The target is a histidine kinase/HSP90-like ATPase domain-containing protein from Planctomycetota.

Target sequence: MSHHWIDPKACQSLAILVETVSCALLTQHSSPICVEVDVEPELPVPGDGEKIADLVRNMVGQAIEHMGSKGGELMITAVDSATGVELEIADSGPALEERHTTIPFAAAALGAKVRWQNCPQGGVAATVAFRPQAGASRMAA

Starting nanobody, numbered sequentially along the chain: DVQLQASGGGSVQAGGSLRLSCVASQNLRYMPPMGWYRQVPGSQRERVALILLRVSQYAGSVEGRFTISRDNAKNSIYLQMNNLKPEDSAVYYCRADFKGEYWGQGTQVTVSS

The two are predicted to dock like this:
Amino acid sequence: MSHHWIDPKACQSLAILVETVSCALLTQHSSPICVEVDVEPELPVPGDGEKIADLVRNMVGQAIEHMGSKGGELMITAVDSATGVELEIADSGPALEERHTTIPFAAAALGAKVRWQNCPQGGVAATVAFRPQAGASRMAA
Amino acid sequence: DVQLQASGGGSVQAGGSLRLSCVASQNLRYMPPMGWYRQVPGSQRERVALILLRVSQYAGSVEGRFTISRDNAKNSIYLQMNNLKPEDSAVYYCRADFKGEYWGQGTQVTVSS
């Protein structure tokens, strides 16, 4: 019935969600992109999984689009900090002043903050800061 | 066009082990999502295991007993099935998503009590 490997509503691993969405986009794309994903499998999805899947799809899609037919490098990382999960999507495409970036609607629905920065070595990093999730960090305190 | 060939099924006693293999007909760039499904007659196919770039996921009923792995050099994935139970009996299919949804022909696994 569904073509999807993963039901985003039921997925509890951010790594699985990110890799599923990213692989789907990359297999549809013909440009030579070298990809690396460094998200710990144990890191939980930091909010509504369907909205986070939409957000990741949009952000990775923007990165791929900006690298164009030349391709390049795509690096996706995440960390869990005291202020919440932070997801970073870095591409080797043109500098910020040469691209048009769009904040996905899903970011507002999640209460997530999105920003872009030029990387010192070239390319652009998009950072998504999610709201802290109830229960996980507070148990450790 | 991608063709998937699954093998390694057979009959074993409960508690036994089997290893399934699935070979893709060509080198798959970015190692697309691949995995194993199983089907008992009269039921829908259910996902057993999924392997991505660096992570894997399992159905709750097989977690801890089954291990999916990938050999990029051989364009293959494997399913190591340990501590097999009669309810694991099914036809096992491999699947890959590479510019389309592709399925292997299936391999029968039969576990006797």
């Amino acid at each position: 019935m569904s073509h999807h490997w993963i039901d985003p509503k039921a997925c509890q691993s951010l790594a699985i969600l990110v890799e599923t969405v990213s692989c789907a986009l990359l297999t549809q794309h013909s440009s030579p992109i070298c990809v690396e994903v460094d998200v710990e499998p144990e890191l939980p999805v930091p909010g509504d999984g369907e909205k986070i899947a939409d957000l990741v799809r949009n952000m990775v899609g923007q990165a791929i689009e900006h690298m164009g037919s030349k391709g390049g490098e795509l690096m996706i990382t995440a960390v869990d900090s005291a202020t919440g999960v932070e997801l970073e999507i870095a591409d080797s495409g043109p500098a910020l002043e040469e691209r048009h970036t769009t904040i996905p609607f899903a970011a507002a629905a999640l209460g997530a903050k999105v920003r872009w920065q030029n990387c010192p070595q070239g390319g652009v990093a998009a950072t998504v800061a999610f709201r802290p999730q109830a229960g996980a960090s507070r148990m450790a305190a | 066009d991608v063709q998937l060939q699954a093998s390694g099924g057979g009959s074993v006693q409960a508690g036994g082990s089997l290893r399934l293999s699935c070979v893709a007909s060509q080198n798959l760039r970015y190692m697309p999502p691949m995995g194993w499904y199983r089907q008992v007659p009269g039921s829908q196919r259910e996902r057993v295991a999924l392997i991505l770039l660096r992570v894997s996921q399992y159905a709750g009923s097989v977690e801890g007993r089954f291990t999916i792995s990938r050999d990029n050099a051989k364009n293959s994935i494997y399913l190591q099935m340990n501590n097999l139970k009669p309810e694991d009996s099914a036809v096992y299919y491999c699947r890959a998503d590479f510019k389309g949804e592709y399925w292997g022909q299936g391999t029968q696994v039969t576990v006797s009590s």

All structures and binding outcomes here are computational predictions, and none has been measured.

## Mutant 1: L50F/D97L

L50F/D97L seems to hurt predicted binding badly, so the starting design stays. In that design, the binder's Leu50 (CDR2) and Asp97 (CDR3) both rest against the target's Trp5, and Asp97 also hydrogen-bonds to it. The mutant has no reliable bound model. Leucine cannot make that hydrogen bond and phenylalanine may crowd the indole ring, but either explanation is an inference.

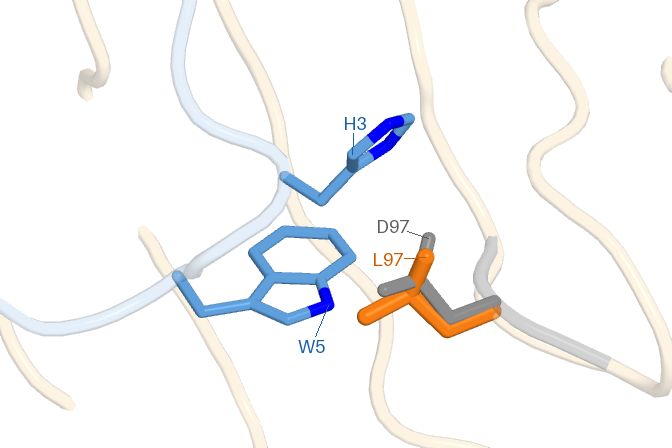
D97L near the target's His3 and Trp5, with the mutant laid onto the earlier pose, the old side chain in gray, the new one in orange and target residues in blue. In every panel, a dashed line is a polar contact in that particular model; the discussion ignores those that don't recur across predictions.

## Mutant 2: L50N/S56G/D97N

Between the best design so far and L50N/S56G/D97N, the former is predicted to bind far better. Again the mutant cannot be placed with confidence. Asn50 offers the target's Trp5 a polar amide in place of a hydrophobic surface, and Asn97 drops the aspartate's charge. Gly56 may loosen CDR2, where serine only grazed the target's Ile16. Both mutants so far alter the same two neighbors of Trp5, which suggests a sensitive spot.

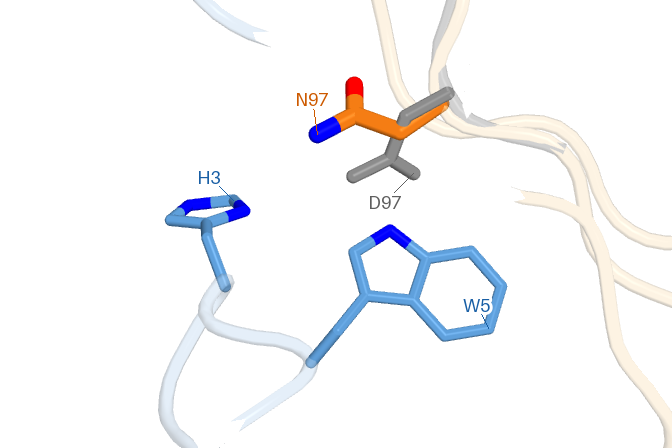
D97N near the target's His3 and Trp5, with the mutant laid onto the earlier pose.

## Mutant 3: L53I/F98R

L53I/F98R greatly improves predicted binding and becomes the best design so far. In CDR2, the binder's Leu53 lay against the target's Cys23 and Val35, with a backbone hydrogen bond to Glu19. Ile53 keeps all of this and also packs against Glu19 and Val37, so its branched shape appears to suit this patch between helix and strand. In CDR3, Phe98 leaned on the target's Thr27, whereas Arg98 reaches the loop residue Ser30 and hydrogen-bonds to its backbone.

The pose shifts too. The binder's Pro33, Leu52 and Gln57 pick up the target's Thr27, Cys23 and Ile6, respectively. The binder's Tyr30 loses its hydrogen bond to the target's Ser31, while Leu52 and Val55 part from the target's Ile16 and Pro41. This comparison cannot divide the credit between the mutations.

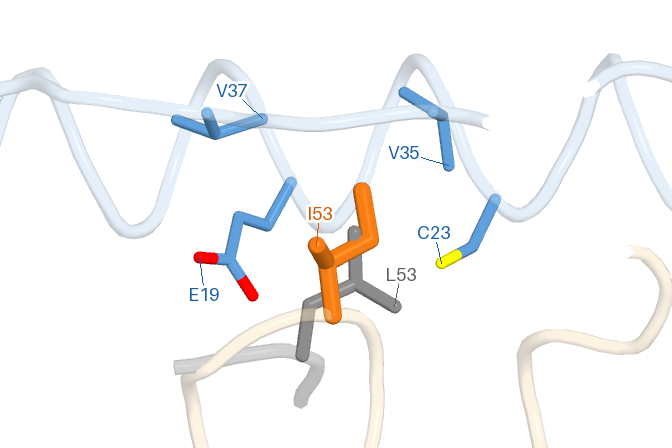
L53I among the target's Glu19, Cys23, Val35 and Val37.

## Mutant 4: P33V/R98F/G100E

With P33V/R98F/G100E, predicted affinity holds about steady, and the mutations are not kept. The binder's Val33 (CDR1) covers the target's Cys23 and Thr27, as proline did. Phe98 trades the hydrogen bond to the target's Ser30 for packing on the target's Pro32, and position 100 has no consistent contact either way. The binder's own Pro32 gains the target's Leu26, while its Lys99 loses the target's Gln28. That phenylalanine returns at no net cost hints that Ile53 drove much of the earlier gain, although the other mutations could be compensating.

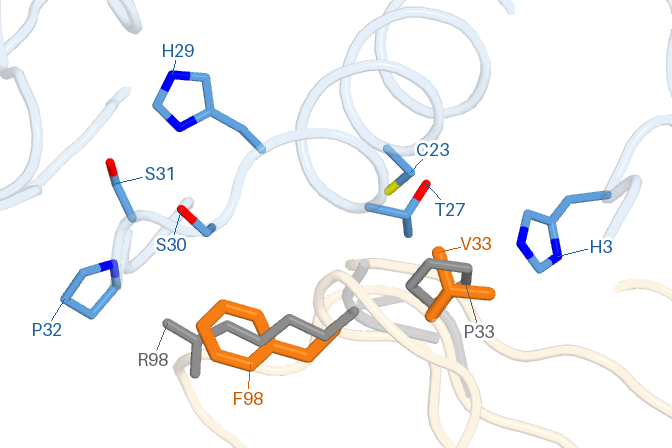
P33V and R98F with target residues including Cys23, Thr27, Ser30 and Pro32.

## Mutant 5: R29K

Carrying R29K, the binder is predicted to hold the target more strongly than the best design so far, and this mutant takes its place. Arginine and lysine at this CDR1 position both merely brush the target's Ile33 and Cys34. The one new contact is nearby, between the binder's Pro32 and the target's Val35. The loop may settle differently, but the contacts at position 29 do not explain the gain.

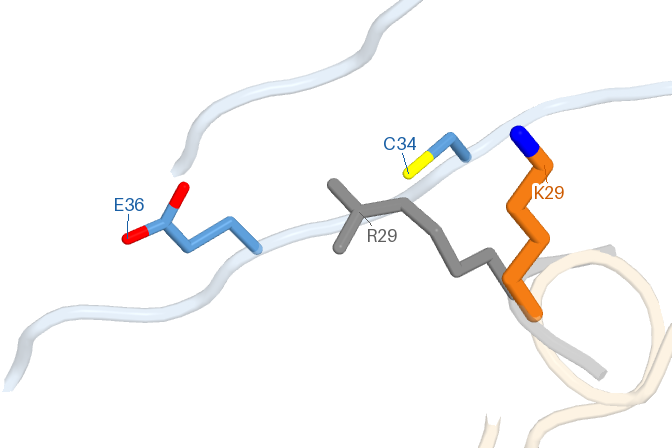
R29K beside the target's Cys34 and Glu36.

## Mutant 6: P33V/M34A/E101K

P33V/M34A/E101K seems to help predicted binding, and all three mutations are carried forward. The binder's Val33 keeps the target's Thr27 but gives up Cys23. Positions 34 (CDR1) and 101 (CDR3) make no lasting target contact before or after. The binder's Gln57 gains the target's Trp5, while its Pro32 loses the target's Val35, and its Arg47 and Lys99 lose hydrogen bonds to the backbone of the target's His4 and Thr27. These contacts do not account for the improvement. Loop shape or overall charge may contribute.

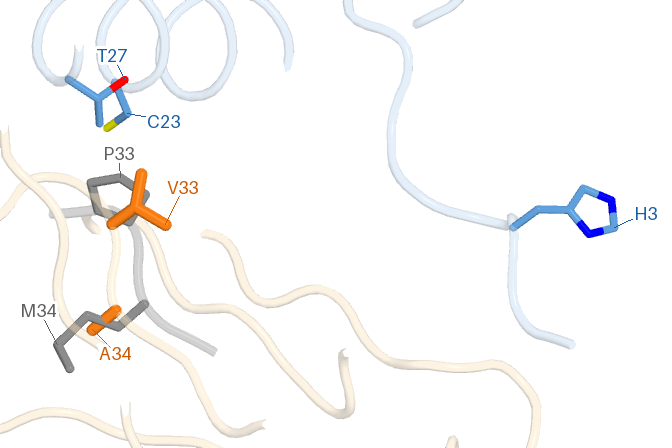
P33V and M34A with the target's His3, Cys23 and Thr27.

## Mutant 7: L52R/R54S/K99N

Of the best design so far and L52R/R54S/K99N, the mutant is by far the weaker predicted binder and is dropped. The binder's Leu52 sat against the target's Glu19 and Cys23. Arg54 formed a salt bridge and a backbone hydrogen bond with Glu19, and also bonded to the backbone of the target's Val37 and Val39. Lys99 lay along the target's His29 and Ser30.

The mutant docks differently. Arg52 pairs with the target's Glu86, Ser54 hydrogen-bonds to Glu88, and Asn99 just reaches Glu36. Serine is too short and lacks the charge to reproduce Arg54's network, which may help explain why the original site is abandoned. New polar contacts alone do not make a better design.

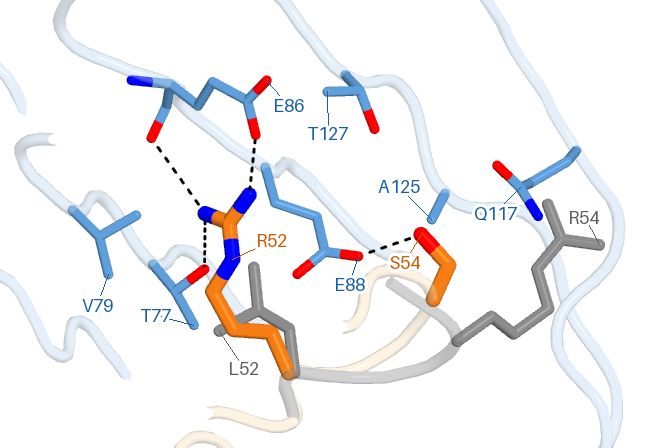
L52R and R54S near the target's Thr77, Val79, Glu86, Glu88 and Gln117, with the old binder laid onto the new pose.

## Mutant 8: Y30L/L50E/V55T

Y30L/L50E/V55T severely impairs predicted binding and is not kept. The binder's Leu30 (CDR1) touches the target's Pro32, Ile33 and Cys34, just as tyrosine did. Glu50 still meets the target's Trp5, but puts a charge where leucine was. Thr55 (CDR2) retains valine's contact with the target's Ile16 and its backbone bond to Glu19, while swapping packing on Glu19 for another hydrogen bond. The partners hardly change, so the loss may come from burying polar groups against hydrophobic ones, or from leucine covering less surface than tyrosine.

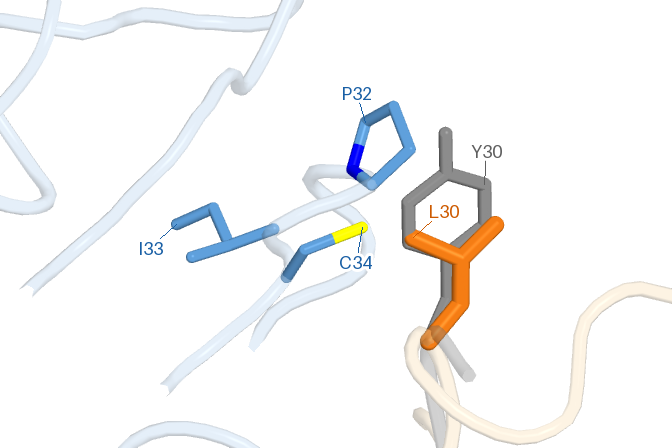
Y30L against the target's Pro32, Ile33 and Cys34.

## Mutant 9: P32T/V55N/A59M

For P32T/V55N/A59M, predicted affinity declines sharply, and the best design so far stands. The binder's Pro32 (CDR1) packed against the target's Cys23 and Leu26; threonine keeps Leu26 and exchanges Cys23 for Val35. Asn55 adds a hydrogen bond to the target's Glu19 but loses Ile16. Met59 (CDR2), like alanine, only skims the target's Trp5. The binder's Val33 and Lys99 regain contact with the target's Cys23 and Thr27. A polar residue at 55 has now twice accompanied a large loss, suggesting that hydrophobic cover matters more there than an extra hydrogen bond.

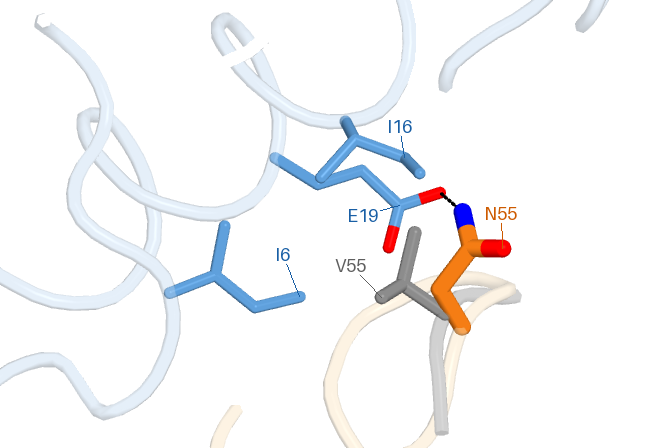
V55N near the target's Ile6, Ile16 and Glu19.

## Mutant 10: Q57L/A59D/K99S

With Q57L/A59D/K99S, the modelled interaction is weaker than that of the best design so far, which stays. The binder's Leu57 (CDR2) meets the target's Trp5 and Ile6, as glutamine did. Asp59 comes up against Trp5, while Ser99 loses lysine's hold on the target's His29 and Ser30. The lost reach at 99 and a carboxylate beside the indole are both plausible costs.

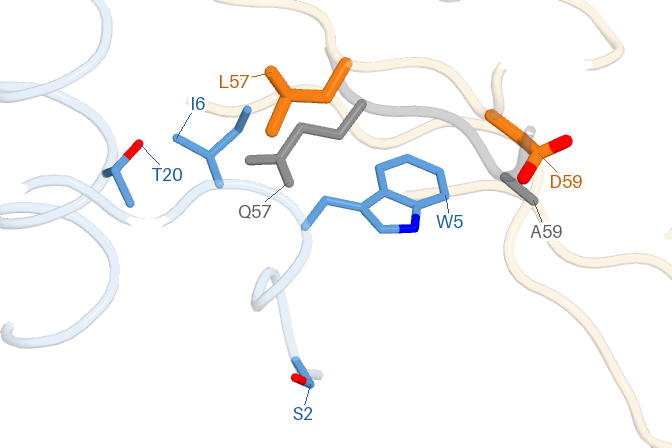
Q57L and A59D with the target's Ser2, Trp5, Ile6 and Thr20.

## Mutant 11: L52V/K99L

L52V/K99L appears to hurt predicted binding heavily and is set aside. No dependable pose emerges. Valine may be too short to cover the target's Glu19 and Cys23 as the binder's Leu52 did, and Leu99 presents a purely hydrophobic side chain to the polar His29 and Ser30 of the target. Either could be responsible.

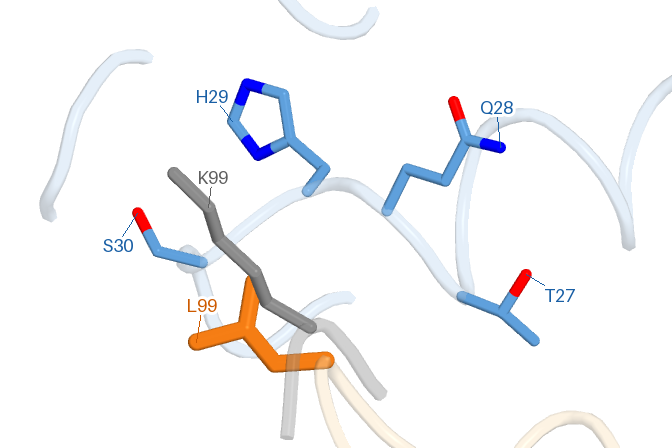
K99L beside the target's Thr27, Gln28, His29 and Ser30.

## Mutant 12: L52Y/A59L

Between the best design so far and L52Y/A59L, neither is clearly the better predicted binder, so nothing changes. The binder's Tyr52 keeps the target's Cys23 and contacts Thr20 instead of Glu19. Leu59 reaches the target's His3, where alanine only brushed Trp5. Position 52 seems to have room for an aromatic ring lying along the helix, though the two mutations could offset each other.

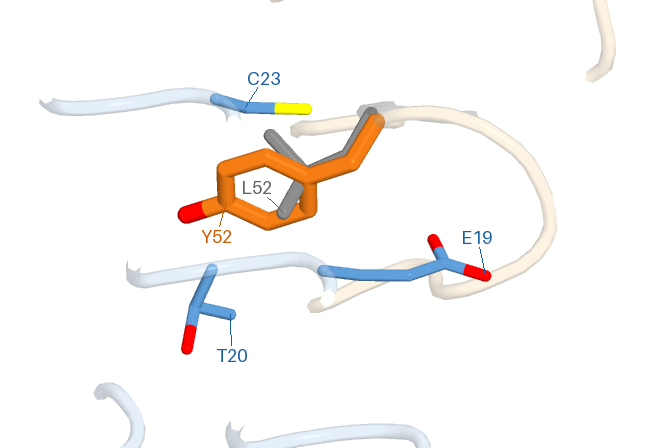
L52Y against the target's Glu19, Thr20 and Cys23.

## Mutant 13: Y30I/L52V/I53F

Y30I/L52V/I53F strongly impairs predicted binding and is discarded. The model finds no convincing placement. Ile30 removes the binder's ring from the target's Pro32, Ile33 and Cys34, and Phe53 may be too bulky for the space isoleucine filled by the target's Cys23, Val35 and Val37. Both mutants containing Val52 lack a reliable pose, making it a suspect, though it never appears alone.

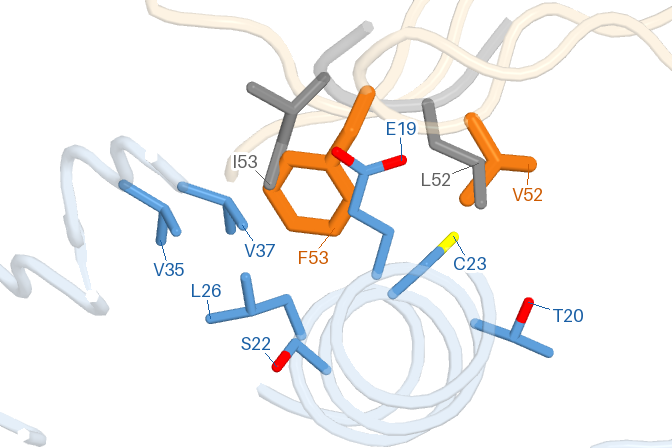
I53F and L52V with target residues including Glu19, Cys23, Val35 and Val37.

## Mutant 14: P32L/V55W/K99Q

For P32L/V55W/K99Q, predicted affinity declines, and the mutations are not adopted. The binder's Leu32 keeps the target's Leu26 and moves from Cys23 to Val35. Trp55 spreads over the target's Trp5, Ile6, Ile16 and Thr20, preserving the backbone bond to Glu19 but not the packing. Gln99 loses the target's His29 and Ser30. Elsewhere in the binder, Val33 gains the target's Trp5 as Gln57 loses it, and Arg98 bonds to the backbone of the target's Ser31. The drop is milder than with polar residues at 55, consistent with a hydrophobic preference, but the wider contact brings no net gain.

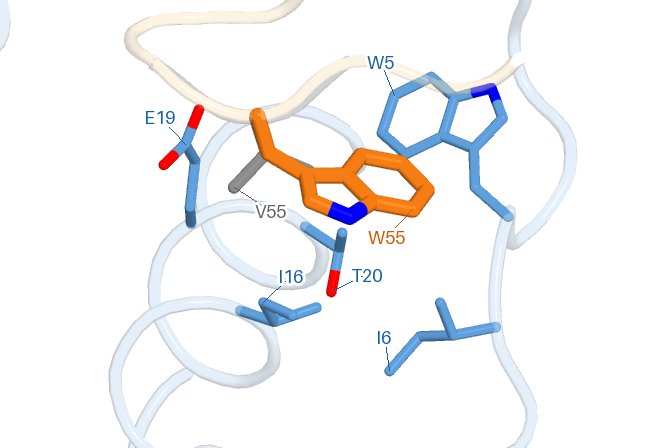
V55W among the target's Trp5, Ile6, Ile16, Glu19 and Thr20.

## Mutant 15: R54I/K99M

Carrying R54I/K99M, the binder forms a far weaker predicted interaction than the best design so far, which is retained. Ile54 keeps only the backbone hydrogen bond to the target's Glu19, losing the salt bridge and the bonds to Val37 and Val39. Met99 preserves contact with the target's His29 and Ser30, adds Gln28 and makes a backbone bond to Thr27. Since position 99 gains contacts, losing Arg54 is the likelier cause.

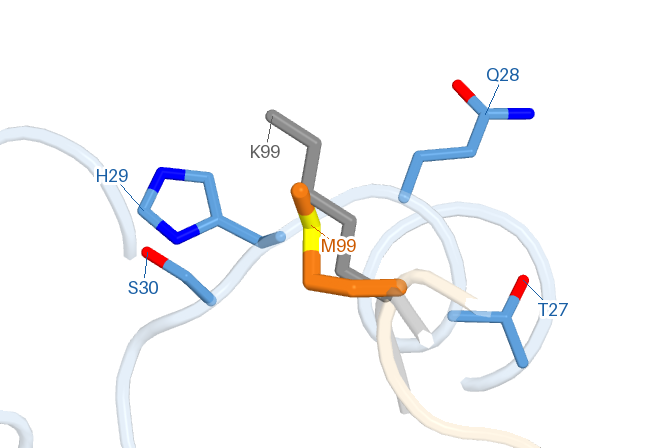
K99M alongside the target's Thr27, Gln28, His29 and Ser30.

## What the predictions favor

The best design overall is mutant 6, which carries R29K/P33V/M34A/L53I/F98R/E101K. It has a confidently modelled interface and is predicted to bind far better than the starting nanobody.

Final sequence: DVQLQASGGGSVQAGGSLRLSCVASQNLKYMPVAGWYRQVPGSQRERVALILIRVSQYAGSVEGRFTISRDNAKNSIYLQMNNLKPEDSAVYYCRADRKGKYWGQGTQVTVSS

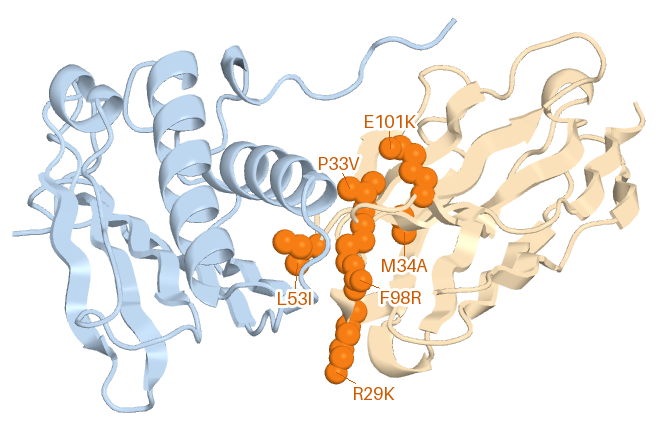
The final complex, with the target in pale blue, the binder in pale orange and side chains that differ from the start as orange spheres.

The predictions favor a CDR2 that grips the target's Glu19 and covers the hydrophobic surface around it. The binder's backbone at 53 to 55 hydrogen-bonds to Glu19, and Arg54 adds a salt bridge and bonds to the neighboring target backbone. Around this anchor, the favored binder residues are isoleucine at 53 against the target's Cys23, Val35 and Val37, leucine or tyrosine at 52, and valine at 55 against the target's Ile16.

On one flank, the target's Trp5 is best met by the binder's Leu50, with framework Arg47 and Gln57 alongside. On the other, the binder's Tyr30, Pro32 and Val33 cover the helix end and adjacent strand, while Arg98 and Lys99 reach the target's loop around Ser30. The gains from mutations at binder positions 29, 34 and 101, which make little or no contact, remain largely unexplained.

The predictions argue against replacing the binder's Arg54, putting polar residues at 50 or 55, shortening 52 to valine, or changing Leu50 and Asp97 together. Every mutant replacing Tyr30, Pro32 or Lys99 also fares worse. These mutations all came in combinations, so each individual warning is an inference.